# Fitting a helical minibinder to a Rieske domain

The target, a Rieske 2Fe-2S domain-containing protein from Actinomycetota: MSSESVRVNVEDVQREGRMELELGGRTVVVFAVDDRFVAYVDTCAHLGGPVCSQGSRHRFYTARVQQDGRVEPYFAPGGEVVIVCPWHGWEYDLNNGVSLADRTKSLKAATVTHDRDELVVSL

The starting binder, 63 residues long: MTEEEYEKLIIEDLKRVIKDKEEAREEFSKKFDEDSEDKKGLAYLQRRIEFYKALLKALEASQ

Here is the predicted structure of the unmutated complex.
């Protein structure tokens, strides 16, 4: 039971940006983030909303405090790594699944490995 | 692409992010009951909107 996996074509995930999979009776979403792939169970850690399948994405923006005390925006490279739950707007960093709203909360990660032109996704 | 052109693209992306979050907040305020979890969710979304607006203001001031 713990060894179930699903395969998806790398090119399809890159073209679509994300793809929904069924794995062990759960919805798992695999994402393309630049040239990397990550996957998470489609369950917001707040109240269970469909954050991965229905969430919007945007770039990571933050602020830095300069030596003179000014606050300036800071932009991380890496594409649209923030995903936003459609229920209450909880933001997550796709790189590690951690909530920006509550850093003690995370999406449940799935394992993603390459096998030639496919990704192998397992819980 | 020049650094100035790149910064203009980032400003436009921030404007898109703010607009999308404002539309979501408006939509959710019409749908959700005013219980404590929905109220907290809307308040969080409002704080994030204000955060992104502050970033946008700082970027526009640096042009």
């Amino acid at each position: 039971m713990s060894s179930e996996s699903v395969r998806v074509n790398v090119e399809d995930v890159q073209r679509e940006g994300r793809m929904e999979l069924e794995l062990g009776g759960r919805t798992v979403v695999v994402f393309a983030v630049d040239d990397r792939f990550v996957a998470y169970v489609d369950t917001c850690a707040h109240l269970g909303g469909p954050v991965c399948s229905q969430g919007s994405r945007h770039r990571f923006y933050t602020a830095r405090v300069q030596q003179d005390g000014r606050v300036e925006p800071y932009f991380a490279p890496g594409g649209e790594v923030v995903i936003v739950c459609p229920w209450h707007g909880w933001e997550y960093d796709l790189n590690n699944g951690v909530s920006l709203a509550d850093r003690t909360k995370s999406l449940k990660a799935a394992t993603v490995t390459h096998d030639r032109d496919e990704l192998v996704v397992s819980l | 692409m020049t650094e100035e052109e790149y910064e203009k693209l980032i400003i436009e992306d921030l404007k898109r992010v703010i607009k999308d979050k404002e539309e979501a907040r408006e939509e959710f305020s019409k749908k959700f009951d005013e219980d404590s979890e929905d109220k907290k969710g809307l308040a969080y979304l409002q704080r994030r909107i204000e955060f992104y607006k502050a970033l946008l203001k700082a970027l526009e001031a640096s042009q």

The site combined target strands carrying H58, Y61, P73, F75 and E91 with loops carrying H46, E80, P86 and H88. The binder lay across it with two helices. All structures and binding effects here were estimated by computation and remain untested by experiment.

Every substitution was in the binder. Each mutant was built from and compared with the baseline, the best design up to that point.

## Helix 2 and the target's strands

D38→E + Y52→R gave the baseline a large advantage in predicted binding. In helix 2, D38 had hydrogen-bonded to the target's H88, while Y52 had rested against target Y61 and E91 and hydrogen-bonded to the latter. The mutant could not be placed reliably on the target. Arginine might pair with E91, but it lacks tyrosine's ring, and the longer glutamate at 38 could also have been responsible.

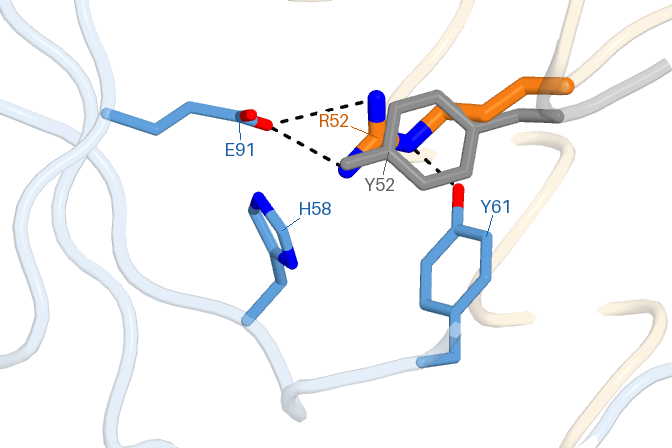
Y52→R near target H58, Y61 and E91, with the old side chain gray, the new one orange and target residues blue. Throughout, dashed lines are the polar contacts of just the one model drawn; the description keeps to bonds found in a majority of the models.

L59→A was predicted to benefit binding and became the baseline. Both side chains touched the target's P73 from the end of helix 2. With alanine, binder L9, I10 and D13 gained contacts with target F75, P73 and Y61, respectively, although binder F28 and F51 lost target P86 and T62. The smaller residue may have let helix 1 settle closer.

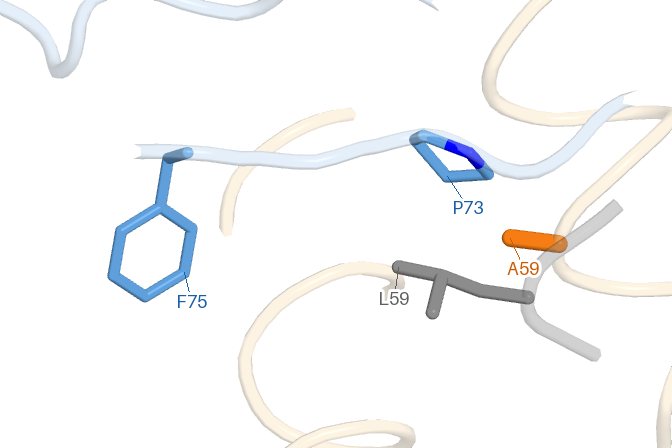
L59→A beside target P73 and F75.

Modeling suggested that L45→I left affinity about where it was, so leucine stayed. This helix 2 position kept its contact with the target's H88 and added neighboring G89. Either hydrophobic shape seemed to serve.

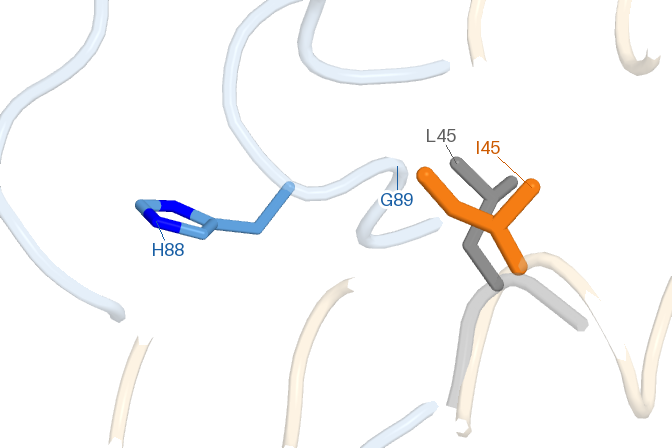
L45→I beside target H88 and G89.

## The H46 loop and the aromatic contacts

E37→V lost to the baseline on predicted binding. Early in helix 2, the glutamate had only grazed target H46, L47 and H88, and valine grazed the first two. Binder L45 lost target H88, while binder Y44 gained packing against target E91. Valine removed a negative charge and is a poor helix former, and either could have mattered.

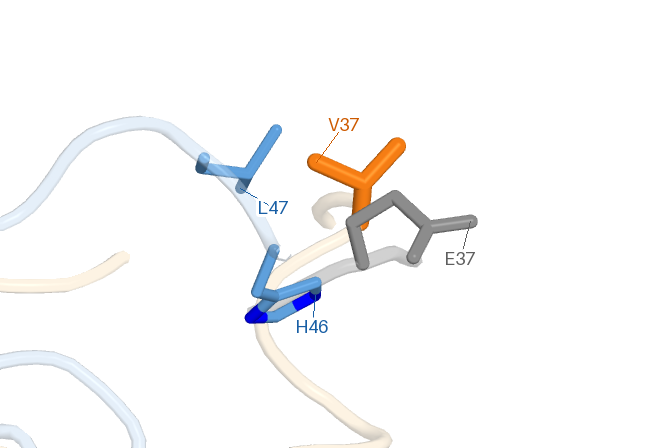
E37→V near target H46 and L47.

L14→V + E37→Y was predicted to be strongly detrimental to binding. Tyrosine lay against target H46 and L47 and hydrogen-bonded to target K105, but the shorter valine in helix 1 kept only target Y61, losing P73. Binder Y6 gained a hydrogen bond to the backbone of target F75, while three links broke: binder K21's hydrogen bond to target H58, F28's packing on target W87 and D38's bond to target H88. The new contacts apparently could not offset the losses.

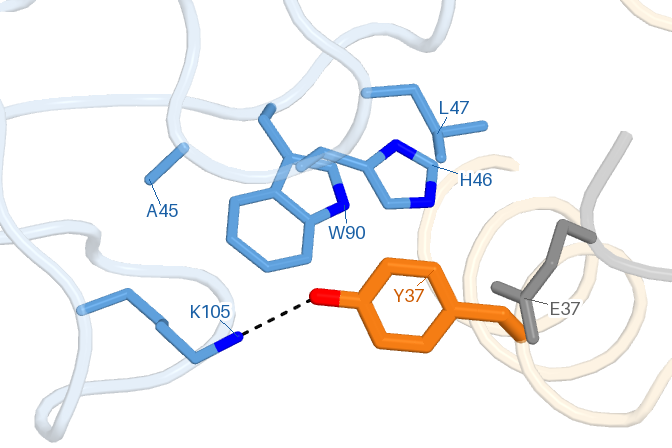
E37→Y among target A45, H46, L47, W90 and K105.

The model put affinity far lower with I10→M + Y52→P and found no dependable bound arrangement. I10, in helix 1, had covered target Y61, P73 and F75. Y52 had leaned on target H58 and Y61 while hydrogen-bonding to E91. Proline was the likelier culprit, since it removes both ring and hydroxyl and disrupts a helix's backbone hydrogen bonding.

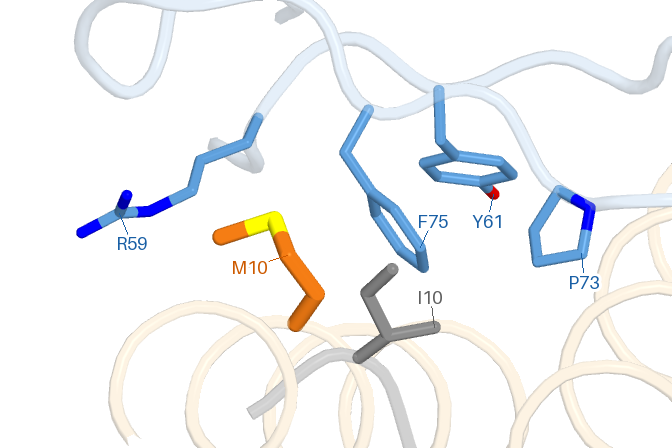
I10→M with target R59, Y61, P73 and F75.

Y44→S + A59→M fell far behind the baseline in predicted binding. From helix 2, Y44 had spanned target G89, W90 and A101 and hydrogen-bonded to E91. Serine kept a hydroxyl but made no lasting contact. Methionine still touched target P73, though binder L14 no longer did. Both the missing ring and the renewed bulk at 59 plausibly hurt.

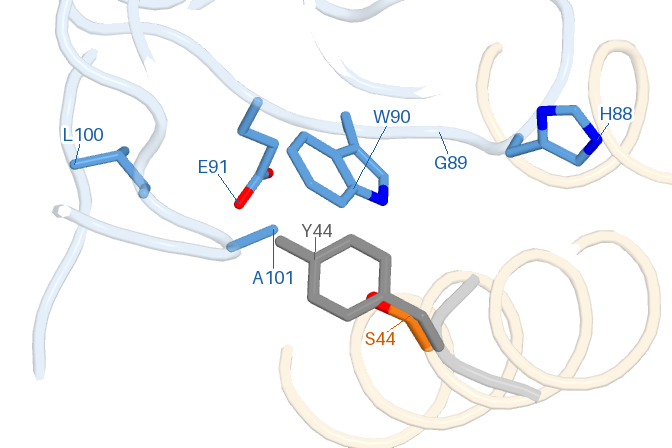
Y44→S facing target H88, G89, W90, E91, L100 and A101.

## Along helix 1

D20→E was expected to be neutral for binding and was not kept. Aspartate had skimmed the target's S56, and glutamate skimmed R57 as well, without forming a salt bridge.

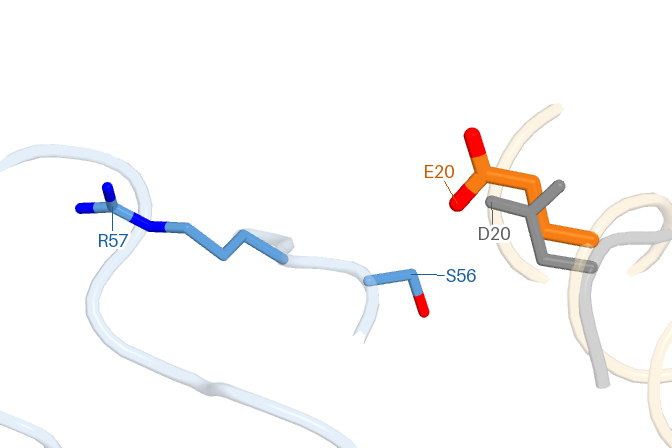
D20→E near target S56 and R57.

The model suggested that K31→N lowered affinity. Neither residue held a contact with the target, yet binder K21 and D38 lost their hydrogen bonds to target H58 and H88, and binder F28 left target W87. The effect was presumably indirect, perhaps because asparagine supported the end of helix 1 less well.

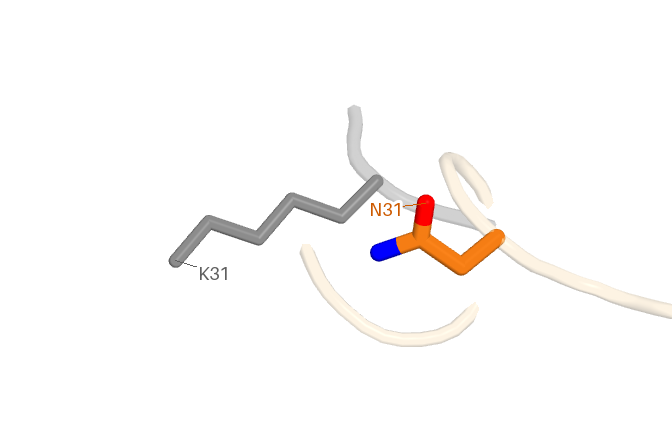
K31→N, with no target residue close enough to draw.

V17→I tied with the baseline in predicted binding, and valine stayed. The extra carbon reached the target's Y61 while preserving contact with H58, but brought no evident benefit.

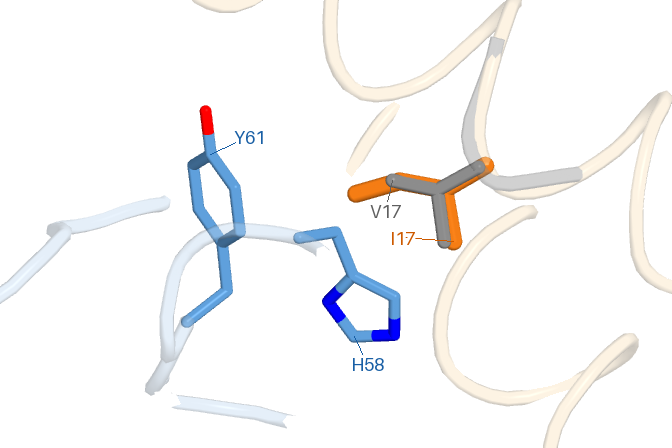
V17→I against target H58 and Y61.

A24→I was predicted to help binding and joined L59→A in the baseline. Alanine had scarcely reached the target's P86, whereas isoleucine nestled against both P86 and G89. Binder F28 also traded target H88 for P86. The larger hydrophobic side chain probably filled spare room against this loop.

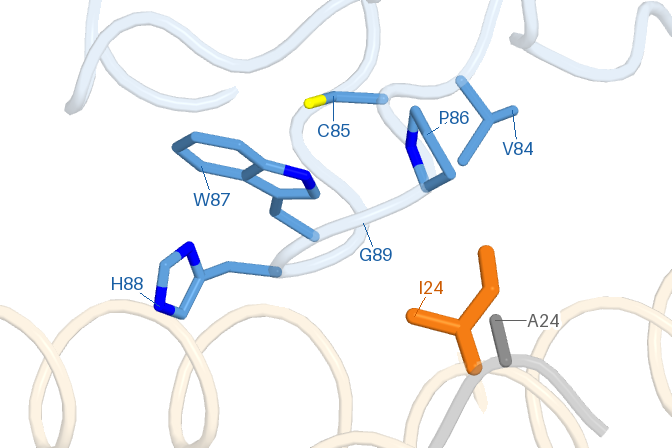
A24→I beside the target segment from V84 to G89.

With D20→N + D35→S, modeled affinity was essentially unchanged, and neither substitution was retained. Asparagine turned a glancing contact with target S56 into a hydrogen bond, while position 35, between the helices, stayed clear of the target. Binder F28 exchanged target P86 and W87 for H88, binder F51 gained target Y61, and binder E37 lost target L47. These shifts may have roughly canceled.

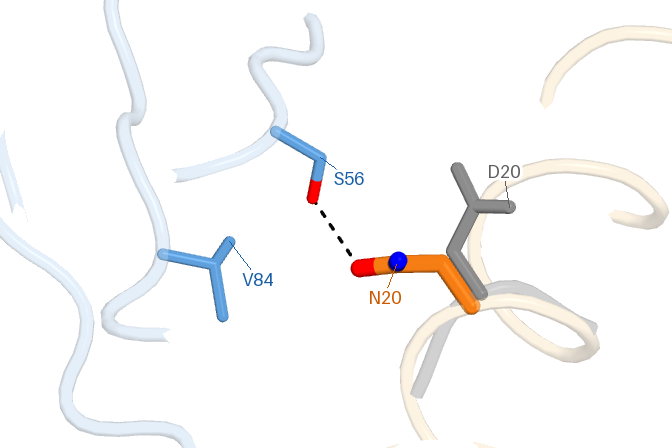
D20→N near target S56 and V84.

## The polar contacts and the F75 patch

E37→D + G41→D beat the baseline in predicted binding, and both were carried forward. E37 had by now been touching target L47 and making a backbone hydrogen bond with H46, but the shorter aspartate held neither contact. One helical turn along, G41 had only brushed target H46, H88 and W90. D41 hydrogen-bonded to H46 and packed against both histidines.

Binder F28 moved from target P86 and W87 to H88, and binder D38 lost its hydrogen bond to that histidine. A carboxylate suits a histidine's NH group, so D41 offered an attractive explanation, but neither substitution was tried alone.

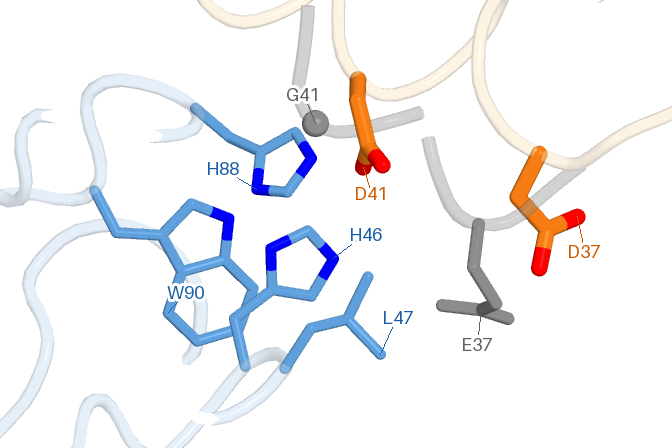
G41→D and E37→D with target H46, L47, H88 and W90.

I10→M on its own was likely neutral for predicted binding, so isoleucine remained. Methionine kept target Y61, P73 and F75 and added Y74. Binder Y6 gained a hydrogen bond to the backbone of target F75, and binder A58 reached target P73. However, binder L14 and A59 lost that proline, and L55 lost target A63. This even trade strengthened the suspicion that Y52→P had caused the earlier collapse.

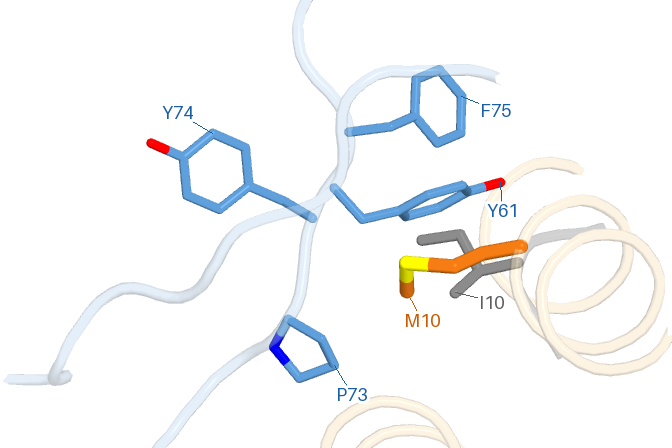
I10→M against target Y61, P73, Y74 and F75.

Modeled affinity dropped with R48→S. This helix 2 arginine had formed a salt bridge with the target's E91, and serine managed only a hydrogen bond. Binder Y52 and K21 also lost their hydrogen bonds to target E91 and H58, and binder L55 left target T62. The long, charged side chain seemed to support a wider network.

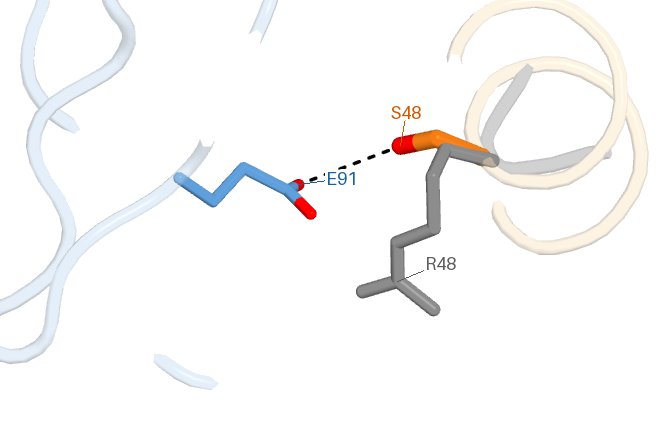
R48→S facing target E91.

D20→N alone drew level with the baseline in predicted binding and was set aside. The new hydrogen bond to target S56 appeared again, while binder K21 lost its packing on target H58. A bond at such a peripheral position may do little more than replace one to water.

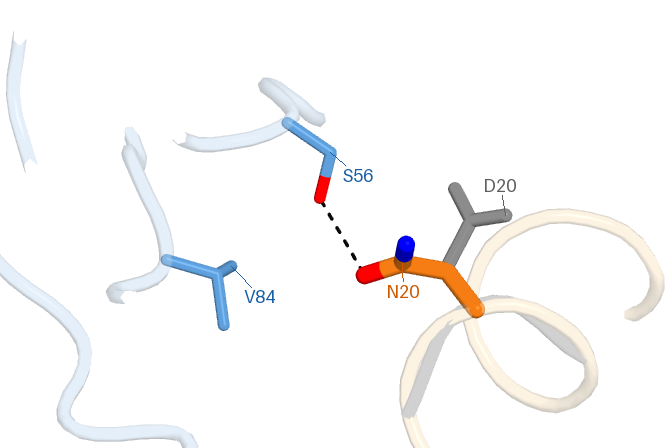
D20→N beside target S56 and V84.

## The assembled interface

The best design carried A24→I + E37→D + G41→D + L59→A. It was predicted to bind far better than the starting binder, with a confidently modeled interface.

Its sequence: MTEEEYEKLIIEDLKRVIKDKEEIREEFSKKFDEDSDDKKDLAYLQRRIEFYKALLKAAEASQ

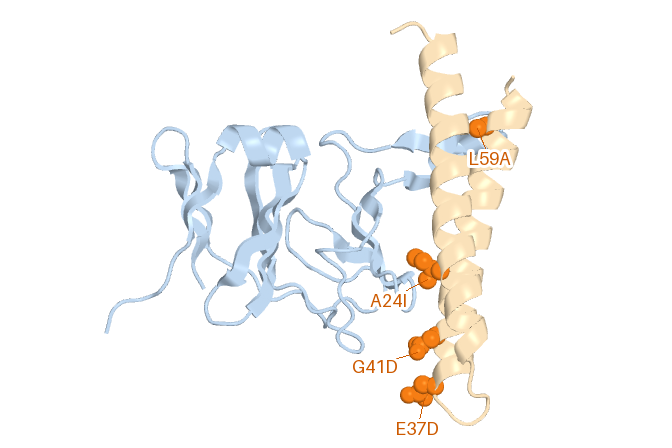
The final complex, with the target pale blue, the binder pale orange and side chains that differ from the start shown as orange spheres.

## What this target wants

The predictions favored a network around the target's E91: salt bridges from binder K21 and R48, and hydrogen bonds from binder Y44 and Y52. Shortening R48 to serine was unfavorable. Every mutant that replaced either tyrosine fared much worse, though each carried a second substitution.

On the target's Y61, P73 and F75, the models favored hydrophobic cover from binder I10, L14 and L55, with a small alanine at binder position 59. Binder D13 and R16 held polar links to target Y61 and E80 but were never varied. The target loops were best served by a larger hydrophobic residue, isoleucine, at binder position 24 against P86 and G89, and by aspartates at binder positions 37 and 41 together, with D41 engaging H46 and H88.

Conservative swaps at binder positions 10, 17, 20 and 45 made little predicted difference, even when they added contacts. The predictions argued against bulk at 59, valine at 37, asparagine at 31 and, probably, proline within helix 2.